The binder covers a surface of peptide-methionine (R)-S-oxide reductase built largely from loops and strands, where exposed aromatic rings and prolines lie among charged side chains. The binder itself is a helical miniprotein of 69 residues. Every structure and binding outcome described here is computed rather than measured.

The target sequence is: MAQSEEEWRTVLSPEQFRVLREKGTEPPFTGEYDKHYEPGVYCCAGCNAPLYKSDTKFKSGCGWPAFFDAIPGAIERHEDHSFGRTRTEIVCKACGGHLGHVFKGEGFPNPTDERHCVNSISLKFNEGDNKL

The starting binder sequence is: DKLERKILKLFEKEARKLIREERDATMDEYYTILMLLQHDVKKETGVIFSEKVYKKSFKIHMRVIKEER

Folding the sequences together gives this model.
Amino acid sequence: MAQSEEEWRTVLSPEQFRVLREKGTEPPFTGEYDKHYEPGVYCCAGCNAPLYKSDTKFKSGCGWPAFFDAIPGAIERHEDHSFGRTRTEIVCKACGGHLGHVFKGEGFPNPTDERHCVNSISLKFNEGDNKL
Amino acid sequence: DKLERKILKLFEKEARKLIREERDATMDEYYTILMLLQHDVKKETGVIFSEKVYKKSFKIHMRVIKEER
Repeated sequence: MAQSEEEWRTVLSPEQFRVLREKGTEPPFTGEYDKHYEPGVYCCAGCNAPLYKSDTKFKSGCGWPAFFDAIPGAIERHEDHSFGRTRTEIVCKACGGHLGHVFKGEGFPNPTDERHCVNSISLKFNEGDNKL
Repeated sequence: DKLERKILKLFEKEARKLIREERDATMDEYYTILMLLQHDVKKETGVIFSEKVYKKSFKIHMRVIKEER
């Protein structure tokens, strides 16, 4: 795993670096996993740590991948007070890579009433890792 | 349609405010305004923005950048 931002720049694509390391946001409706609903595990694109199981992914219609729960211990949450608002940033716990934000109370029919709004480019899908 | 026009007016207001405060506003600011407004609207009304709202908001954002610079 890379140990410095310079090392990350050599192993990540420019867009991966912009989002994972510089906290960028991919355009809506463009991400590889936006409309992706295959069985498996979504891992960190930077460090390959497992983050989300496919059975927590749901159709939000908001333009970014949406999950209602993370693999236990996989992410960290940080308050983000930018834009005159409080948002909750989510990052990969293993490498600190920016994933997106979590929103609460939107009323989607899921067990947590949460939407983890995650950039596709922060993720790498692994079909064989989702269960047993 | 009526809700859609209200959403776009609110978006323009927030975009203009942000662009005045952040001289070097980027596309990330645009995506952030959309993200926050979509959250507010979903929470308050249950409505999810159509793709048409997203397309129109992009045009508004680019216009506001041009006007405020």

The binder's second helix forms most of the starting interface. Its Asp28 and Tyr31 meet the target loop running from Gly24 to Pro28, and its Met35 rests against the target's Trp64 and Phe103. Nearby helix residues face the target's Phe83, Arg85, Arg87 and Glu106. Each round makes one replacement in the parent sequence, meaning the best design so far, and is judged against it.

In the first round, changing glutamate 29 to lysine likely leaves predicted binding neither tighter nor looser. Either side chain leans from the second helix against the target's Phe83, which suggests that the sign of the charge matters little here. Glutamate is retained.

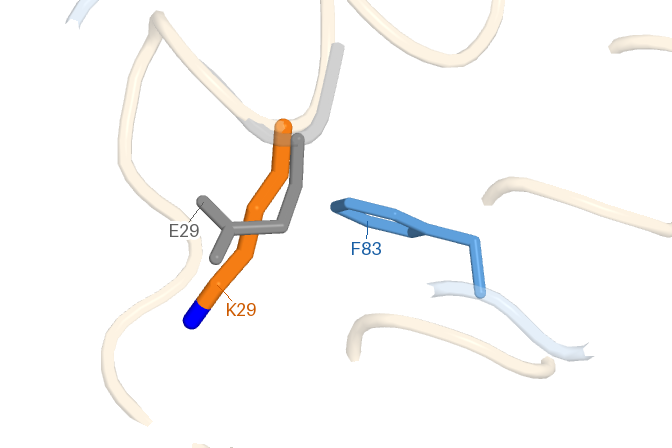
Glutamate 29 (gray) to lysine (orange), beside the target's Phe83 (blue). Each close-up shows one of several predicted models, with close polar atoms joined by dashes; the discussion ignores those that don't recur across predictions.

Leucine 36 to tyrosine, in the middle of the same helix, is best regarded as neutral for predicted binding. Tyrosine keeps leucine's contacts with the target's Arg85 and Arg87, reaches Phe103, and hydrogen bonds to His101 and the backbone of Thr88. The site evidently has room for a ring, but the added contacts bring no net benefit, and leucine stays.

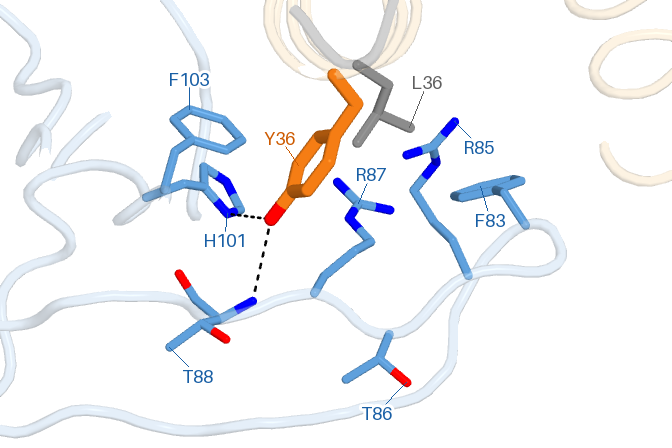
Leucine 36 to tyrosine, with target residues including Arg85, Arg87, Thr88, His101 and Phe103.

With threonine 32 changed to aspartate, the binder is predicted to bind more strongly than the parent sequence. Threonine touches only the target's Phe83 from this second-helix position. Aspartate keeps that contact and adds a hydrogen bond to the target's Thr25 and a salt bridge to its Arg87, while the binder's Ile33 and Met35 gain contacts with the target's Phe83 and Cys117, respectively. Pairing a short carboxylate with the arginine plausibly accounts for the gain, and Asp32 is carried forward.

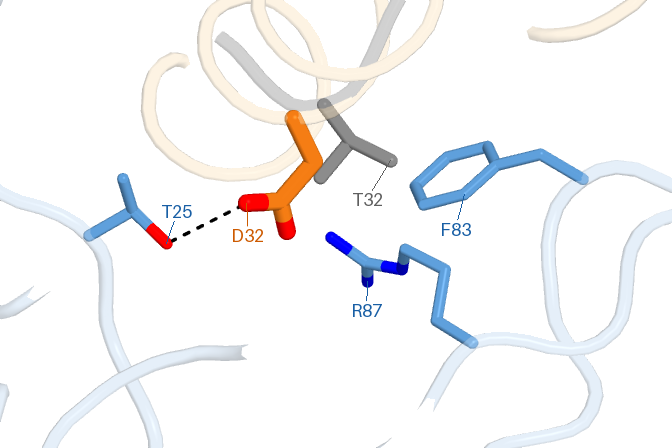
Threonine 32 to aspartate, with the target's Thr25, Phe83 and Arg87.

On this prediction, glutamate 51 to aspartate would make binding no different. Glutamate reaches from the third helix to the target's Phe29, whereas the shorter aspartate finds no lasting partner. That contact appears dispensable, and the parent sequence stands.

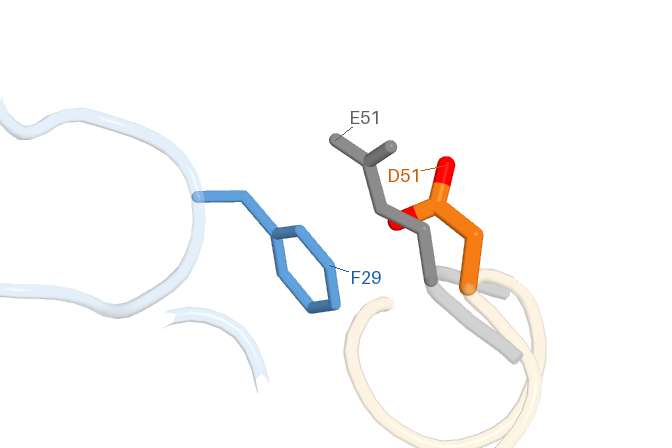
Glutamate 51 to aspartate, near the target's Phe29.

Leucine 36 to isoleucine is expected to make the binder neither tighter nor looser. Both isomers lie against the target's Phe83, Arg85 and Arg87, so the branching of this hydrophobic side chain seems unimportant. The replacement is not kept.

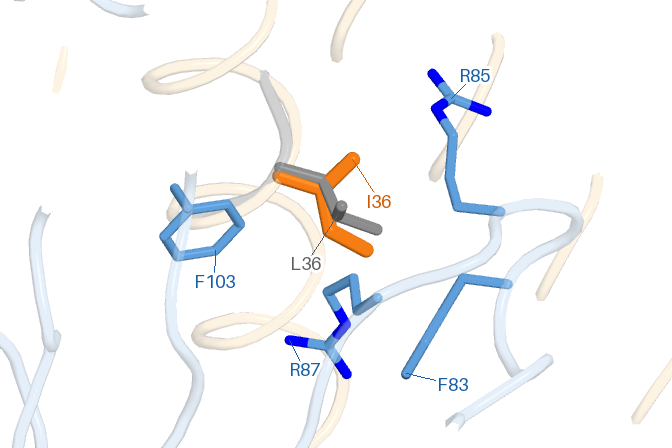
Leucine 36 to isoleucine, with the target's Phe83, Arg85, Arg87 and Phe103.

Glutamate 29 to leucine amounts to a downgrade in predicted binding and is discarded. Leucine still touches the target's Phe83, but the binder's Ile33 loses that ring and its Asp28 no longer rests against the target's Thr25. A nonpolar residue might seem a natural partner for phenylalanine, yet here it may disturb how the neighbouring residues sit.

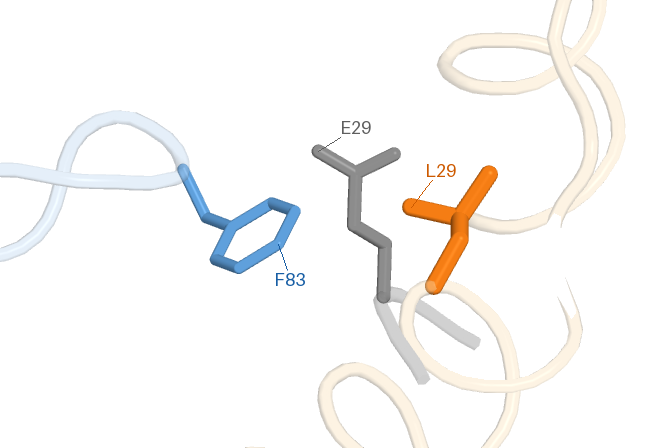
Glutamate 29 to leucine, beside the target's Phe83.

Carrying the replacement of leucine 36 by arginine, the modelled binder is probably far weaker than the parent sequence. The binder shifts on the target, and position 36 loses the target's Phe83 and Arg87, keeping only Arg85, with which it forms a backbone hydrogen bond. The binder's Asp28 also loses its salt bridge to the target's Arg18. Repulsion between the new arginine and Arg85 is a likely contributor, and leucine remains.

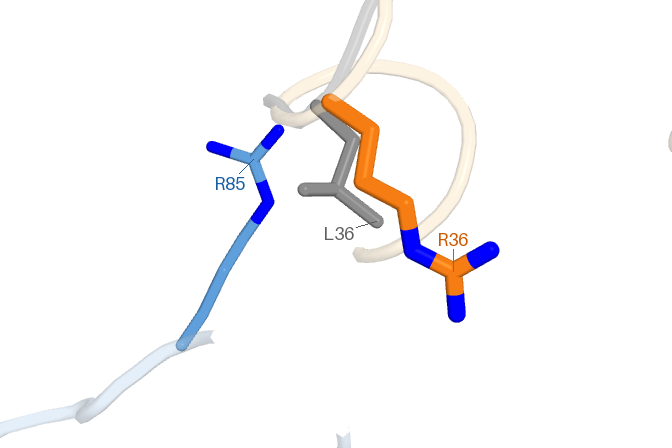
Leucine 36 to arginine near the target's Arg85, with the old binder superimposed on the new pose.

By the same kind of prediction, tyrosine 31 to histidine would make binding far weaker. Tyrosine lies along the target's Thr25, Glu26, Pro27 and Pro28. With histidine the binder docks differently, placing this residue against the target's Trp64 and Phe103 with a hydrogen bond to Arg87. Aromatic rings stack well on proline, and the larger tyrosine, which is retained, may anchor the second helix to this loop.

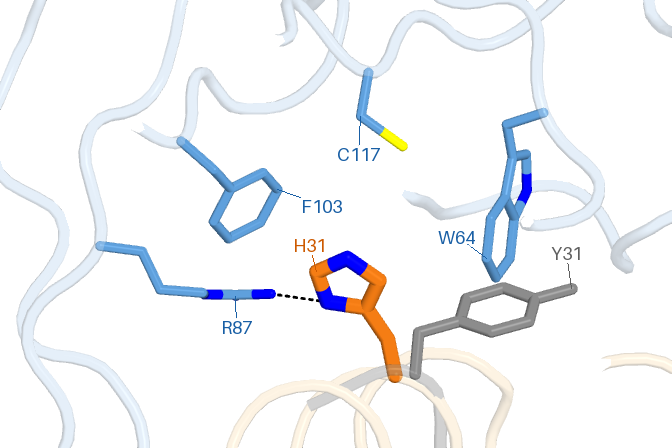
Tyrosine 31 to histidine near the target's Trp64, Arg87 and Phe103, with the old binder superimposed on the new pose.

Aspartate 32 to methionine likely gives a looser binder in the model. Methionine still touches the target's Phe83 and Arg87 but forms neither the salt bridge to Arg87 nor the hydrogen bond to Thr25, and the binder's Ile33 and Leu36 lose contact with Phe83. This supports the inference that position 32 benefits from polar pairing more than from bulk. Aspartate stays.

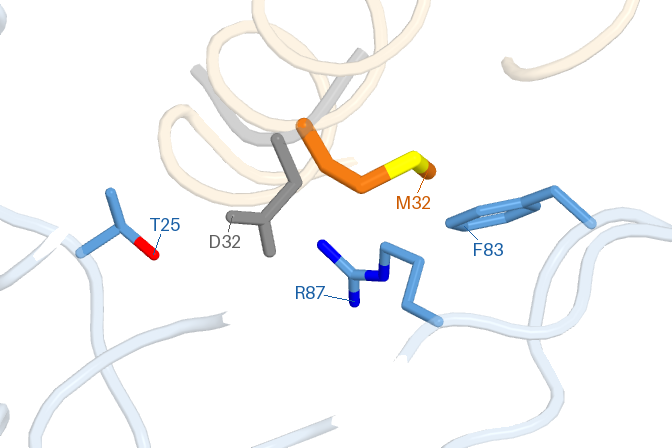
Aspartate 32 to methionine, with the target's Thr25, Phe83 and Arg87.

Lysine 43 to isoleucine can be considered neutral for computed binding. Late in the second helix, lysine only grazes the target's Lys104, Gly105 and Glu106, while isoleucine settles against the latter two. Closer contact at this edge seems to add little, and the parent sequence is unchanged.

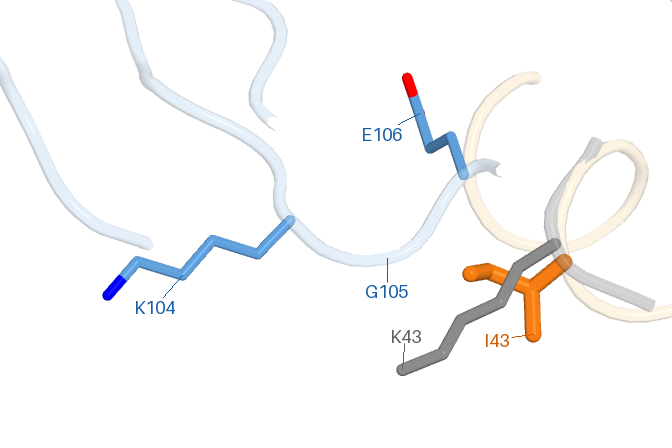
Lysine 43 to isoleucine, with the target's Lys104, Gly105 and Glu106.

With histidine 39 changed to tyrosine, predicted binding is probably no different from that of the parent sequence. Both rings extend from the second helix to the target's Phe103 and Glu106. Tyrosine exchanges histidine's hydrogen bond to Glu106 for one to the target's backbone at Lys104, apparently an even trade, and histidine is kept.

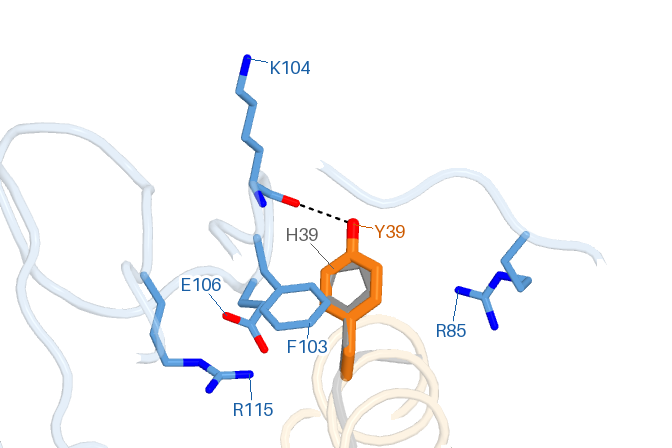
Histidine 39 to tyrosine, with target residues including Phe103, Lys104 and Glu106.

As modelled, leucine 36 to asparagine would make binding far weaker, and it is rejected. Of leucine's target partners, asparagine retains only Arg85. The binder shifts, and its Asp28 again loses the salt bridge to the target's Arg18. Because asparagine is uncharged, repulsion cannot explain both losses at this position. The tolerance of isoleucine and tyrosine points to a need for substantial nonpolar surface.

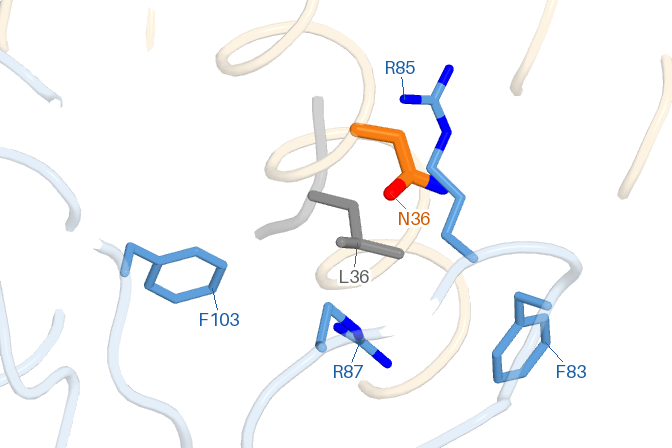
Leucine 36 to asparagine, with the target's Phe83, Arg85, Arg87 and Phe103.

Glutamate 51 to lysine is predicted to leave the binder neither tighter nor looser. Lysine preserves the contact with the target's Phe29 but brings a positive charge near its Lys35. Flexible side chains may accommodate that proximity at little cost, and glutamate remains in the parent sequence.

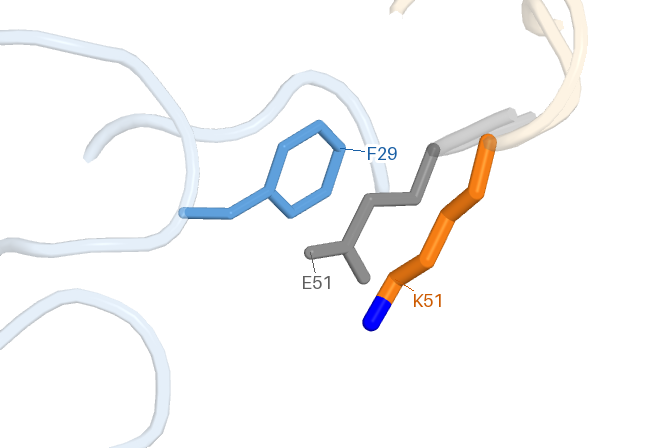
Glutamate 51 to lysine, near the target's Phe29.

Glutamate 29 to methionine represents a large downgrade in predicted binding and is not kept. Contact with the target's Phe83 persists, but the neighbouring losses seen with leucine recur, and the binder's Asp32 also loses its hydrogen bond to the target's Thr25. Position 29 seems to prefer a charged side chain to a hydrophobic one, although lysine is tested only alongside the original Thr32.

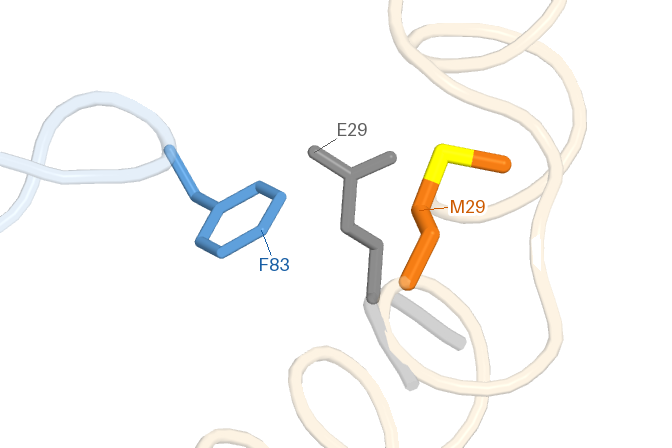
Glutamate 29 to methionine, beside the target's Phe83.

With lysine 42 changed to leucine, the binder is expected to bind much as the parent sequence does. Leucine keeps this second-helix position against the target's Glu106 and Phe108 but gives up lysine's hydrogen bond to the Glu106 backbone. That bond appears inessential, though the round offers no reason to adopt leucine.

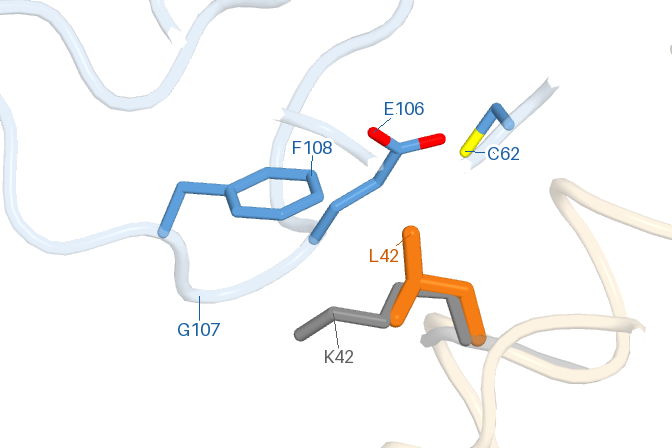
Lysine 42 to leucine, with the target's Cys62, Glu106, Gly107 and Phe108.

On this prediction, lysine 42 to threonine would make binding far stronger, and it enters the parent sequence. Threonine touches only the target's Glu106, losing both the hydrogen bond and Phe108, so its own contacts do not explain the gain. Elsewhere, the binder's Glu22, Asp28 and Leu34 come to rest against the target's Phe83, Arg18 and Pro28, respectively, while its Gln38, Ile48 and Glu51 leave the target's Cys62, Gly61 and Phe29. A side chain smaller than lysine or leucine may let the helix seat more favourably.

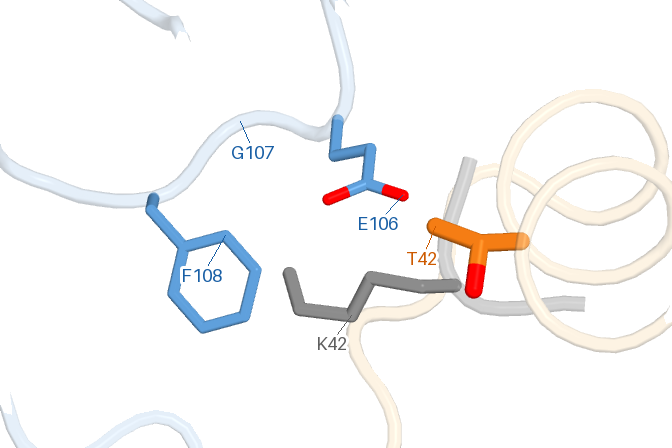
Lysine 42 to threonine, with the target's Glu106, Gly107 and Phe108.

Lysine 43 to isoleucine, now made beside Thr42, likely leaves modelled binding neither tighter nor looser. Lysine brushes the target's Lys104 and Gly105, whereas isoleucine contacts its Glu106. This edge position again seems to contribute little, and lysine is retained.

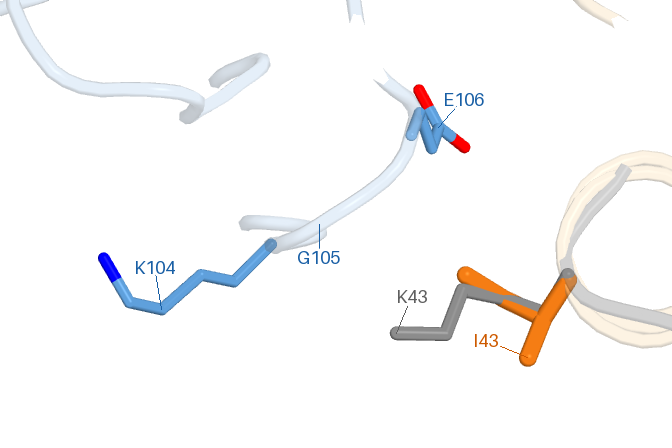
Lysine 43 to isoleucine, shown with the target's Lys104, Gly105 and Glu106.

The best design overall combines threonine 32 to aspartate with lysine 42 to threonine, and is predicted to bind far better than the starting design, with a confidently modelled interface.

Its sequence is: DKLERKILKLFEKEARKLIREERDATMDEYYDILMLLQHDVTKETGVIFSEKVYKKSFKIHMRVIKEER

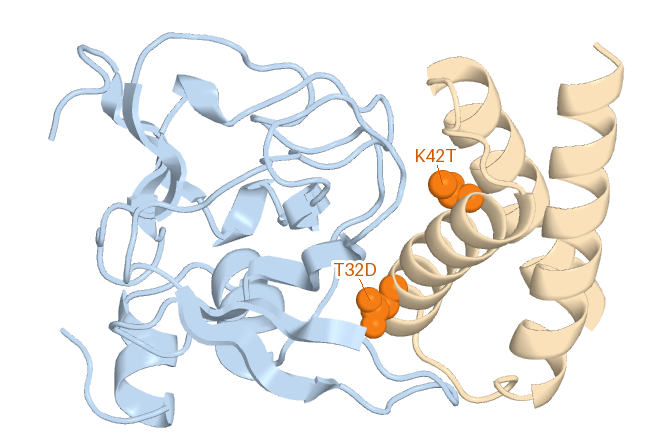
The final complex, with the target in pale blue, the binder in pale orange and the side chains that differ from the start as orange spheres.

Against this target, the predictions favour an interface carried by the binder's second helix, with acidic residues facing the target's arginines. In the final model, the binder's Asp28, Asp32 and Asp40 pair with the target's Arg18, Arg87 and Arg85, respectively. Only position 32 among these is tested directly, and its aspartate keeps that pairing despite lying near the target's Asp80. Between the charges, the predictions favour tyrosine at 31 along the target's proline loop and a sizeable, mostly nonpolar residue at 36. The binder's Met35, never varied, covers the target's Trp64 and Phe103. Histidine or tyrosine serves at 39, the small threonine is preferred to lysine or leucine at 42, and positions 43 and 51 are indifferent to the replacements tried.

The changes to avoid, on these predictions, are leucine or methionine at 29, histidine at 31, methionine in place of the carboxylate at 32, and arginine or asparagine at 36.